# Substitutions in a minibinder for EutP

The target is ethanolamine utilization protein EutP.

Target sequence: MGKRPMFVGPIGCGKTSLIQRLTDQTYHYNKTQSIEYIQDYIDTPGEFIEHRRMYTNIATTGMEASVIVIIQAVNDSRLIFPEGFSTMFSSPAIGVVNKIDLIDNDTKSADFQRVAGQLKRAGATTIVPVSALKATNIDQLSQQIHAHLTSKDWDVKQ

Starting binder sequence: NFNFYDDDISYEDYRRFMKNFYKFFKKYFKKHGAKNFRELSKEEQKRLFDEFFKKHGWKAVKIFLKLFFGV

All structures and binding effects here are model predictions, and experiments might show something different.

## Round 1: R to Q at position 15, L to M at position 67

Binder R15 has no steady partner, while L67 lies against target G9 and hydrogen-bonds through its backbone to G9 and K15. What does replacing both do?

Prediction: A large predicted gain makes this the incumbent, the design on which further substitutions are made. Binder Q15 meets target I80 and hydrogen-bonds to the L79 backbone. Binder M67 keeps the G9 contacts and reaches target P10. Either substitution could be responsible.

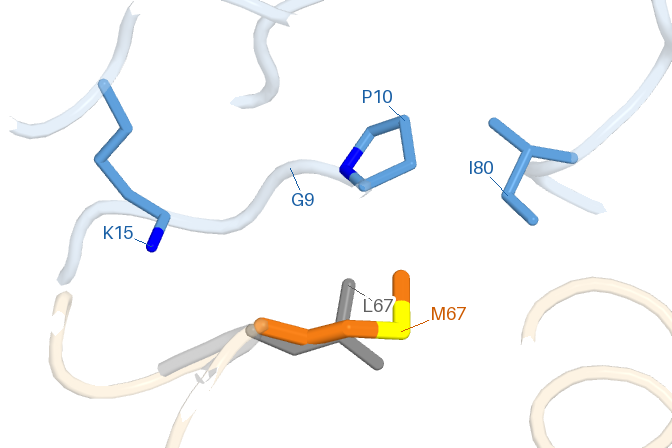
L to M at position 67, with the old side chain gray, the new one orange, and target G9, P10, K15 and I80 blue. In every panel, a dashed line is a polar contact in that particular model; the text follows the consensus of the predictions, so the two can differ.

## Round 2: F to Y at position 29

Binder F29 rests against target M88. How does adding a hydroxyl affect binding?

Prediction: The variant is predicted to bind far more weakly and is dropped. Binder Y29 hydrogen-bonds to the target's M88 backbone, but other binder residues lose contacts with target T60, M63 and M88. Accommodating the polar group may disturb more packing than its bond repays.

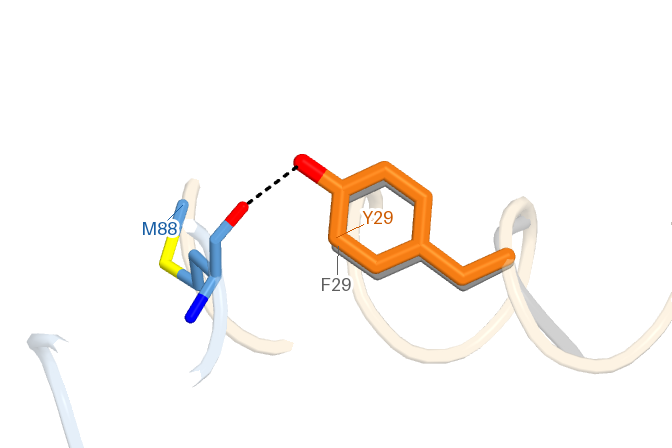
F to Y at position 29, beside target M88.

## Round 3: Y to E at position 14

Binder Y14 touches target P10 and I11. What happens when an acid replaces the ring?

Prediction: Predicted binding is improved, and E14 joins the incumbent. It retains both contacts, hydrogen-bonds to the target's I11 backbone and forms a salt bridge with target R78. A carboxylate probably suits this site because a backbone donor and a positive charge are both within reach.

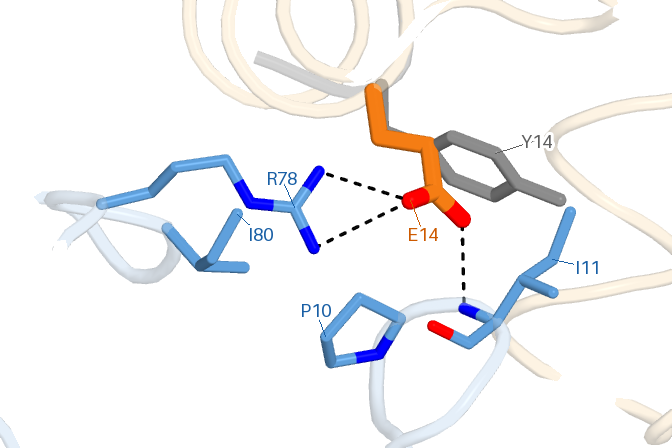
Y to E at position 14, with target P10, I11, R78 and I80.

## Round 4: F to I at position 4, Y to W at 11, F to K at 21, F to Y at 49

Binder F4 contacts target P45, Y11 target D76 and R78, F21 target M88, and F49 the target helix from T56 to M63. What follows from changing all four aromatics?

Prediction: The predicted loss is large, and the incumbent stays. The variant cannot be placed reliably, so its contacts are unknown. A charge at position 21 or a hydroxyl at 49 could disrupt nonpolar packing, but neither is tested alone.

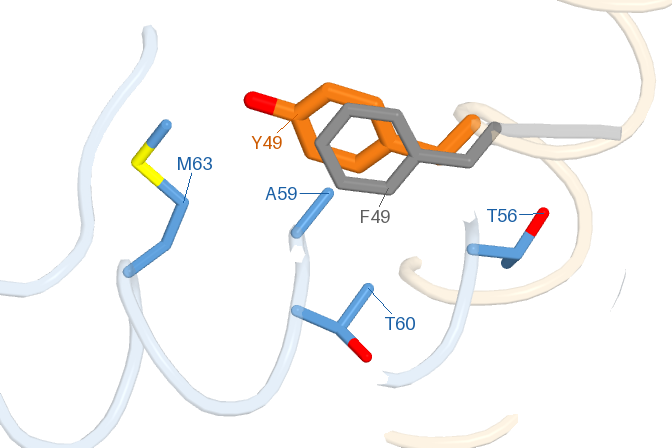
F to Y at position 49, with target T56, A59, T60 and M63.

## Round 5: Y to W at position 22

Binder Y22 sits against target P82, G84, F85 and M88 and hydrogen-bonds to the E83 backbone. How does a larger ring fare?

Prediction: Predicted binding is reduced, so Y22 remains. W22 keeps the same packing partners but lacks the backbone bond, and binder K26 loses its bond to target T87. Tyrosine's advantage may lie in combining a ring with a well-placed hydroxyl.

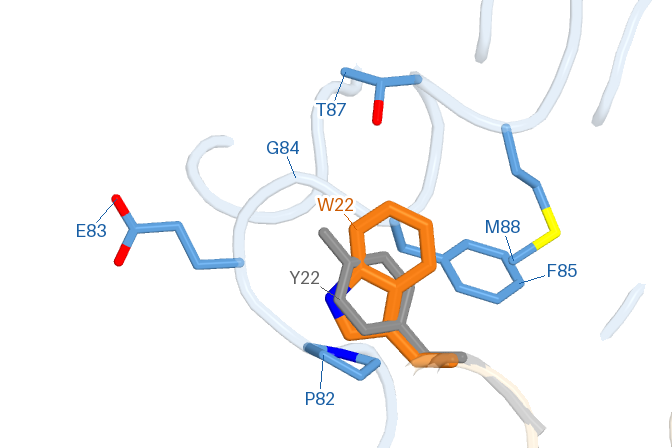
Y to W at position 22, with target P82 through F85, T87 and M88.

## Round 6: F to Y at position 25, F to L at 49, F to R at 53, L to G at 65

Binder F25 touches target M88, while binder F49, F53 and L65 cover a helical target surface including I42, Y55, A59 and M63. What is the combined effect?

Prediction: Predicted binding is greatly reduced, and the set is discarded. Binder L49 misses target M63, R53 brings positive charge near target R52, and G65 only grazes target Y55. Binder D50 also loses its salt bridge to R52. Thinner packing and repulsion plausibly both contribute.

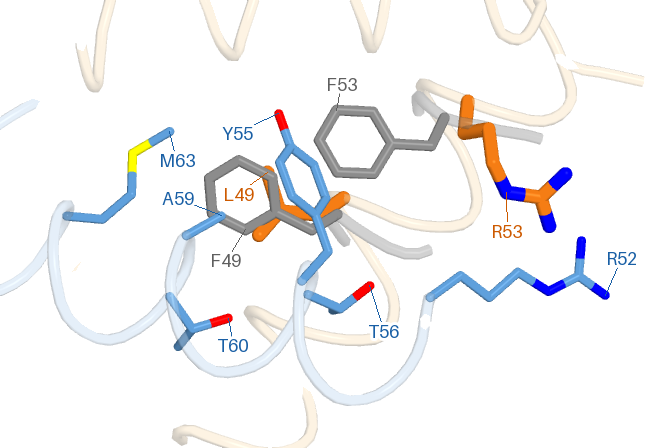
F to L at position 49 and F to R at position 53, with target R52, Y55, A59 and M63.

## Round 7: Y to S at position 11, K to E at 54, K to I at 66, F to I at 69

Binder Y11 contacts target D76 and R78, K54 target R52, K66 target I11 and K15, and F69 target I35, I58 and G62. How does binding respond?

Prediction: The design is predicted to bind more tightly, and all four substitutions enter the incumbent. Binder S11 hydrogen-bonds to target R78, and I66 preserves the lysine's contacts. Binder I69 keeps target I58 and adds a backbone bond to target Y29. Binder E54 hardly reaches target R52, though removing a positive charge there may help. The credit cannot be divided.

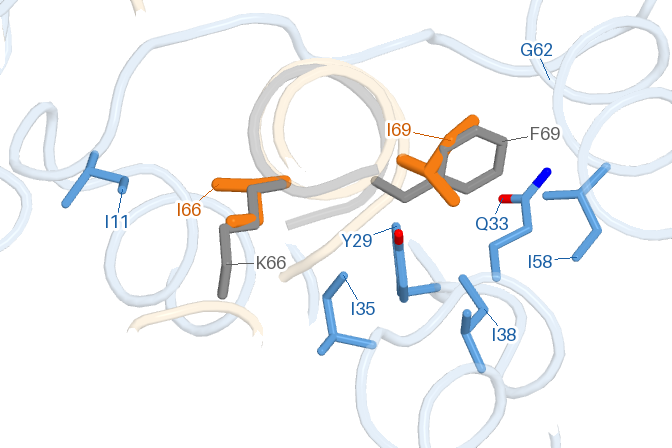
F to I at position 69 and K to I at position 66, with target I11, Y29, I35 and I58.

## Round 8: L to P at position 65

Binder L65, in the third helix, leans on target I38 and Y55. What does proline do here?

Prediction: A large predicted loss leaves the incumbent in place. No dependable bound arrangement emerges. Proline lacks the amide hydrogen used in helical bonding, so it may distort this helix as well as remove leucine's packing.

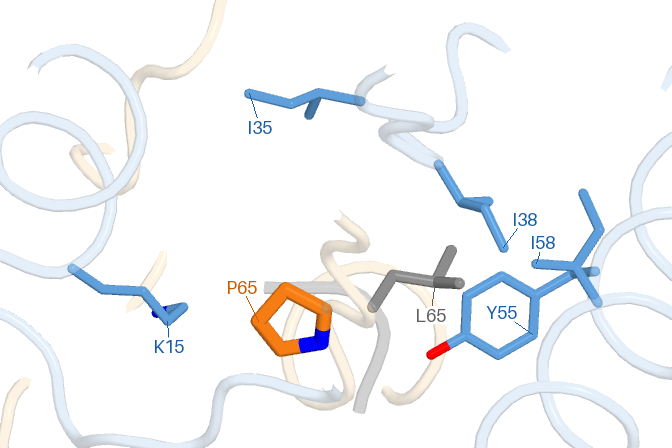
L to P at position 65, with target I35, I38, Y55 and I58.

## Round 9: F to W at position 4

Binder F4, in the opening loop, touches target I35 and Q39. Does extra bulk matter?

Prediction: Predicted binding is essentially unchanged, and the incumbent keeps F4. W4 holds target I35 but not Q39, suggesting that the latter contact contributes little.

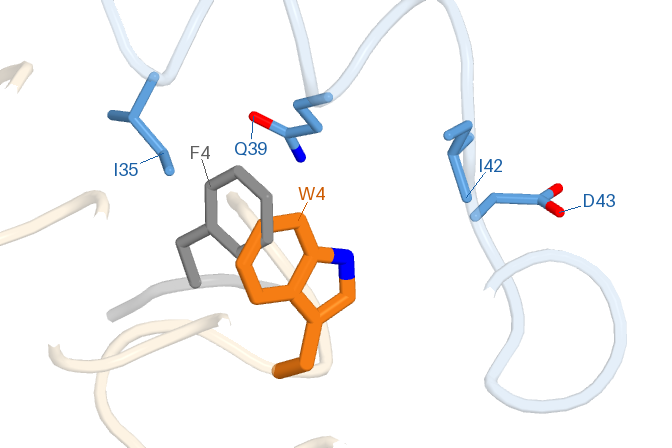
F to W at position 4 near target I35 and Q39, with the old binder laid onto the new pose.

## Round 10: I to M at position 9, N to I at 36, K to H at 46, F to Y at 53

Binder I9 meets target I11, N36 target M88 through S90, K46 target T56, and F53 target R52, Y55 and A59. What do these substitutions do together?

Prediction: The variant is predicted to bind much more weakly and is set aside. Its placement is too uncertain for contacts to explain the result.

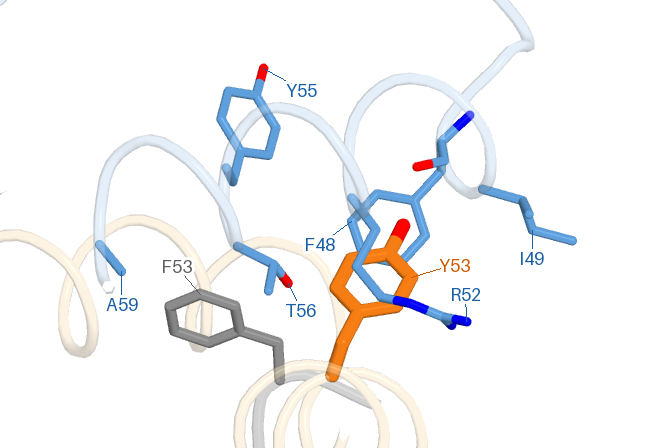
F to Y at position 53 near target R52, Y55 and A59, with the variant laid onto the earlier design's pose.

## Round 11: F to V at position 49

Binder F49, in the second helix, spans target T56, A59, T60 and M63. How does a smaller hydrophobic residue compare?

Prediction: The result is a predicted loss, so F49 stays. V49 touches target T56 and T60 but falls short of A59 and M63. Leucine also missed M63 in round 6, suggesting that this site rewards the ring's reach.

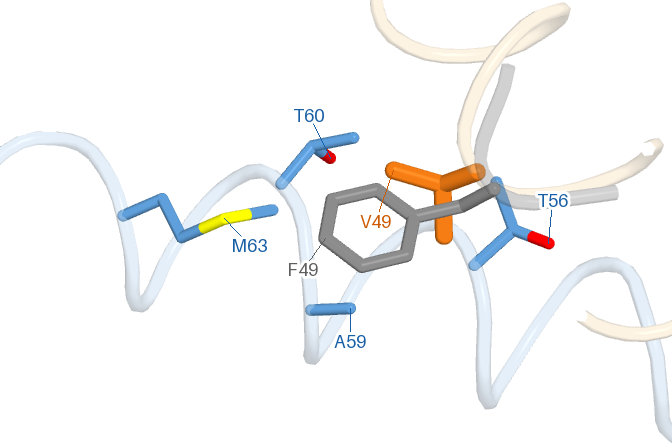
F to V at position 49, with target T56, A59, T60 and M63.

## Round 12: N to D at position 1, M to F at 18, Y to W at 22, F to V at 37

Binder N1 has no lasting contact, M18 touches target I80, F81 and F85, and Y22 bonds to target E83. Binder F37 lies on target T60 and M63 and shares a backbone bond with M88. Where does this combination lead?

Prediction: Predicted binding is sharply reduced, and the incumbent stands. Binder D1 remains unengaged and F18 adds target V8, but V37 loses target T60 and W22 again lacks the bond to target E83. Round 5 suggests that W22 explains part of the loss.

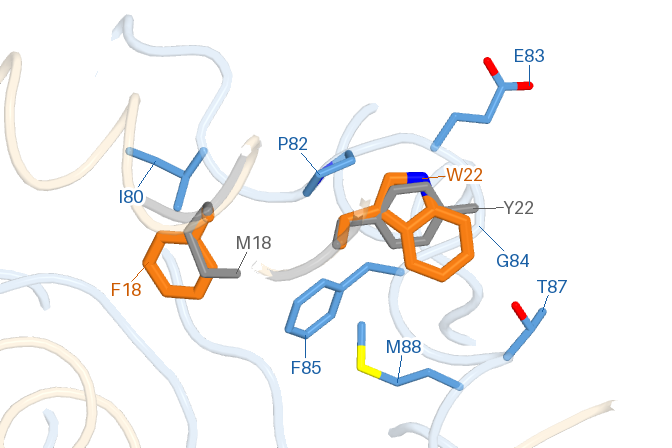
Y to W at position 22 and M to F at position 18, with target I80, P82, E83, F85 and M88.

## Round 13: I to L at position 9, Y to F at 22, F to Y at 25, D to N at 50

Binder I9 touches target I11, Y22 bonds to target E83, F25 brushes target M88, and D50 pairs with target R52. What comes of four conservative substitutions?

Prediction: This design is predicted to bind more weakly and is not kept. Binder Y25 gains a bond to the target's F85 backbone, but F22 loses target E83 and M88, L9 scarcely meets target I11, and neutral N50 cannot form the salt bridge. The lost polar interactions may outweigh the new one.

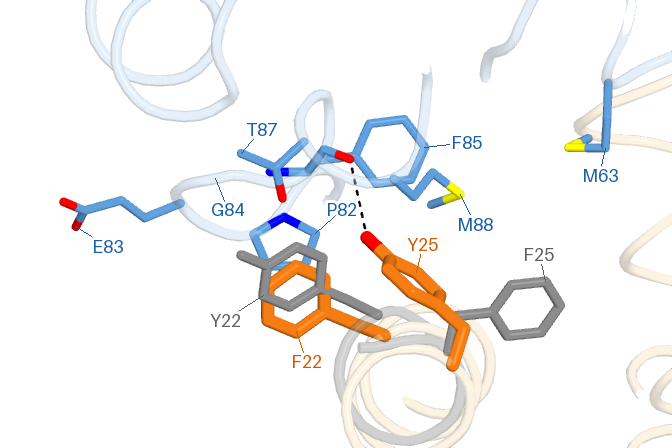
Y to F at position 22 and F to Y at position 25, with target P82, E83, F85 and M88.

## Round 14: F to M at position 4

Binder F4 still contacts target I35 and Q39. What if a flexible chain replaces its ring?

Prediction: There is no appreciable predicted change, and F4 is retained. Like tryptophan, M4 touches only target I35, so this position appears tolerant of different hydrophobic shapes.

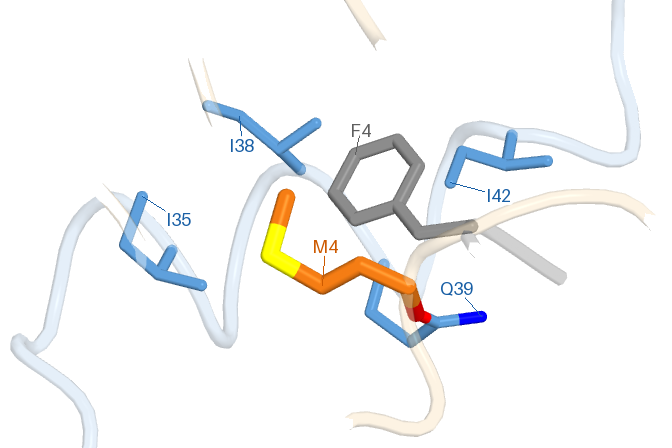
F to M at position 4, with target I35, I38, Q39 and I42.

## Round 15: F to M at position 4, F to I at position 68

Binder F4 touches target I35 and Q39, while F68 sits against target F85 and the strand residues M6 and V8. What happens when both change?

Prediction: Predicted binding is reduced, leaving the incumbent as it is. Binder M4 has no stable contact, and I68 only skims target M6, F7, V8 and M63. Since M4 alone makes little difference, looser packing at position 68 is the likely cause.

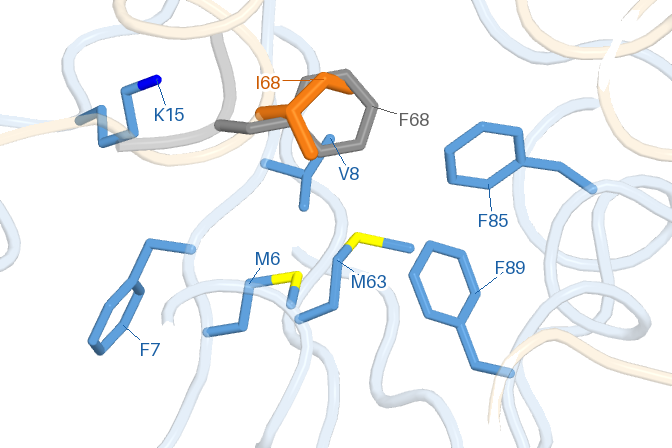
F to I at position 68, with target M6, F7, V8, M63 and F85.

## Round 16: E to Q at position 54, F to K at position 64

Binder E54 lightly contacts target R52, and F64 covers target A59. How does a shift toward positive charge play out?

Prediction: The pair brings a large predicted loss and is rejected. Binder Q54 has no steady partner. K64 still meets target A59, but the binder shifts, and its M67 loses a backbone bond to target K15. Charge on a nonpolar patch is a plausible cause, though it is not isolated.

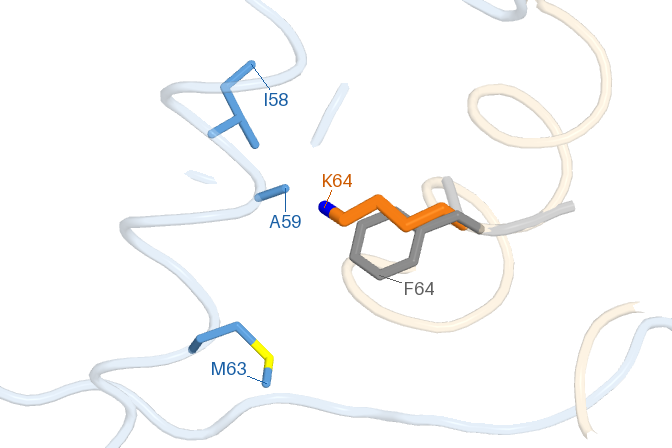
F to K at position 64, with target I58, A59 and M63.

## Round 17: N to F at position 36, F to K at position 37

In the loop after the binder's first helix, N36 touches target M88 through S90, and F37 contacts target T60, M63 and the M88 backbone. What does altering both neighbors do?

Prediction: Predicted binding is greatly reduced, and neither substitution is adopted. No trustworthy pose is available to explain why. Lysine may be poorly suited to the nonpolar surface of target M63, but binder F36 could also contribute.

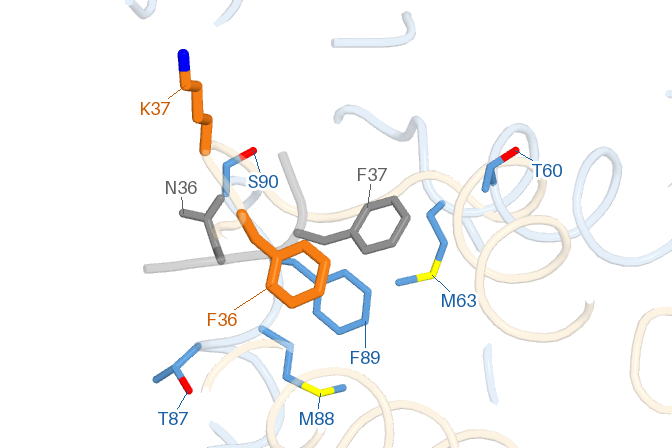
F to K at position 37 and N to F at position 36 near target T60, M63 and M88 through S90, with the variant laid onto the earlier design's pose.

## The final design

The best design is the incumbent from round 7, which also carries the substitutions of rounds 1 and 3. It is predicted to bind far more tightly than the start, with a confidently modelled interface.

Final binder sequence: NFNFYDDDISSEDEQRFMKNFYKFFKKYFKKHGAKNFRELSKEEQKRLFDEFFEKHGWKAVKIFLIMFIGV

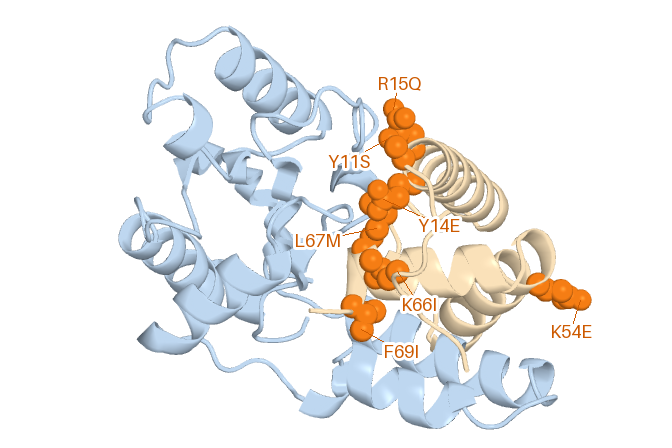
The final complex, with the target pale blue, the binder pale orange and side chains that differ from the start as orange spheres.

## What this target wants from a binder

The predictions favor large hydrophobic side chains over the target's Y55 to M63 helix, supplied by binder F37, F49, F53, F64 and L65, with binder F68 against target M6 and V8. The evidence for size is clearest at binder positions 49 and 68, whereas position 4 accepts F, W or M.

Around this core, they favor well-matched polar groups: an acid at binder position 14 for target R78 and the I11 backbone, and tyrosine at 22 for the target's E83 backbone. Binder D50's salt bridge to target R52 also seems worth keeping. Binder S11, Q15, E54, I66, M67 and I69 are supported only as members of groups.

The predictions disfavor proline at binder position 65, tyrosine at 29 and tryptophan at 22. Positive charge at 21, 37, 53 or 64 always accompanies a large predicted loss, though never as a lone substitution. A new hydrogen bond is no guarantee of a predicted gain when existing contacts are lost along with it.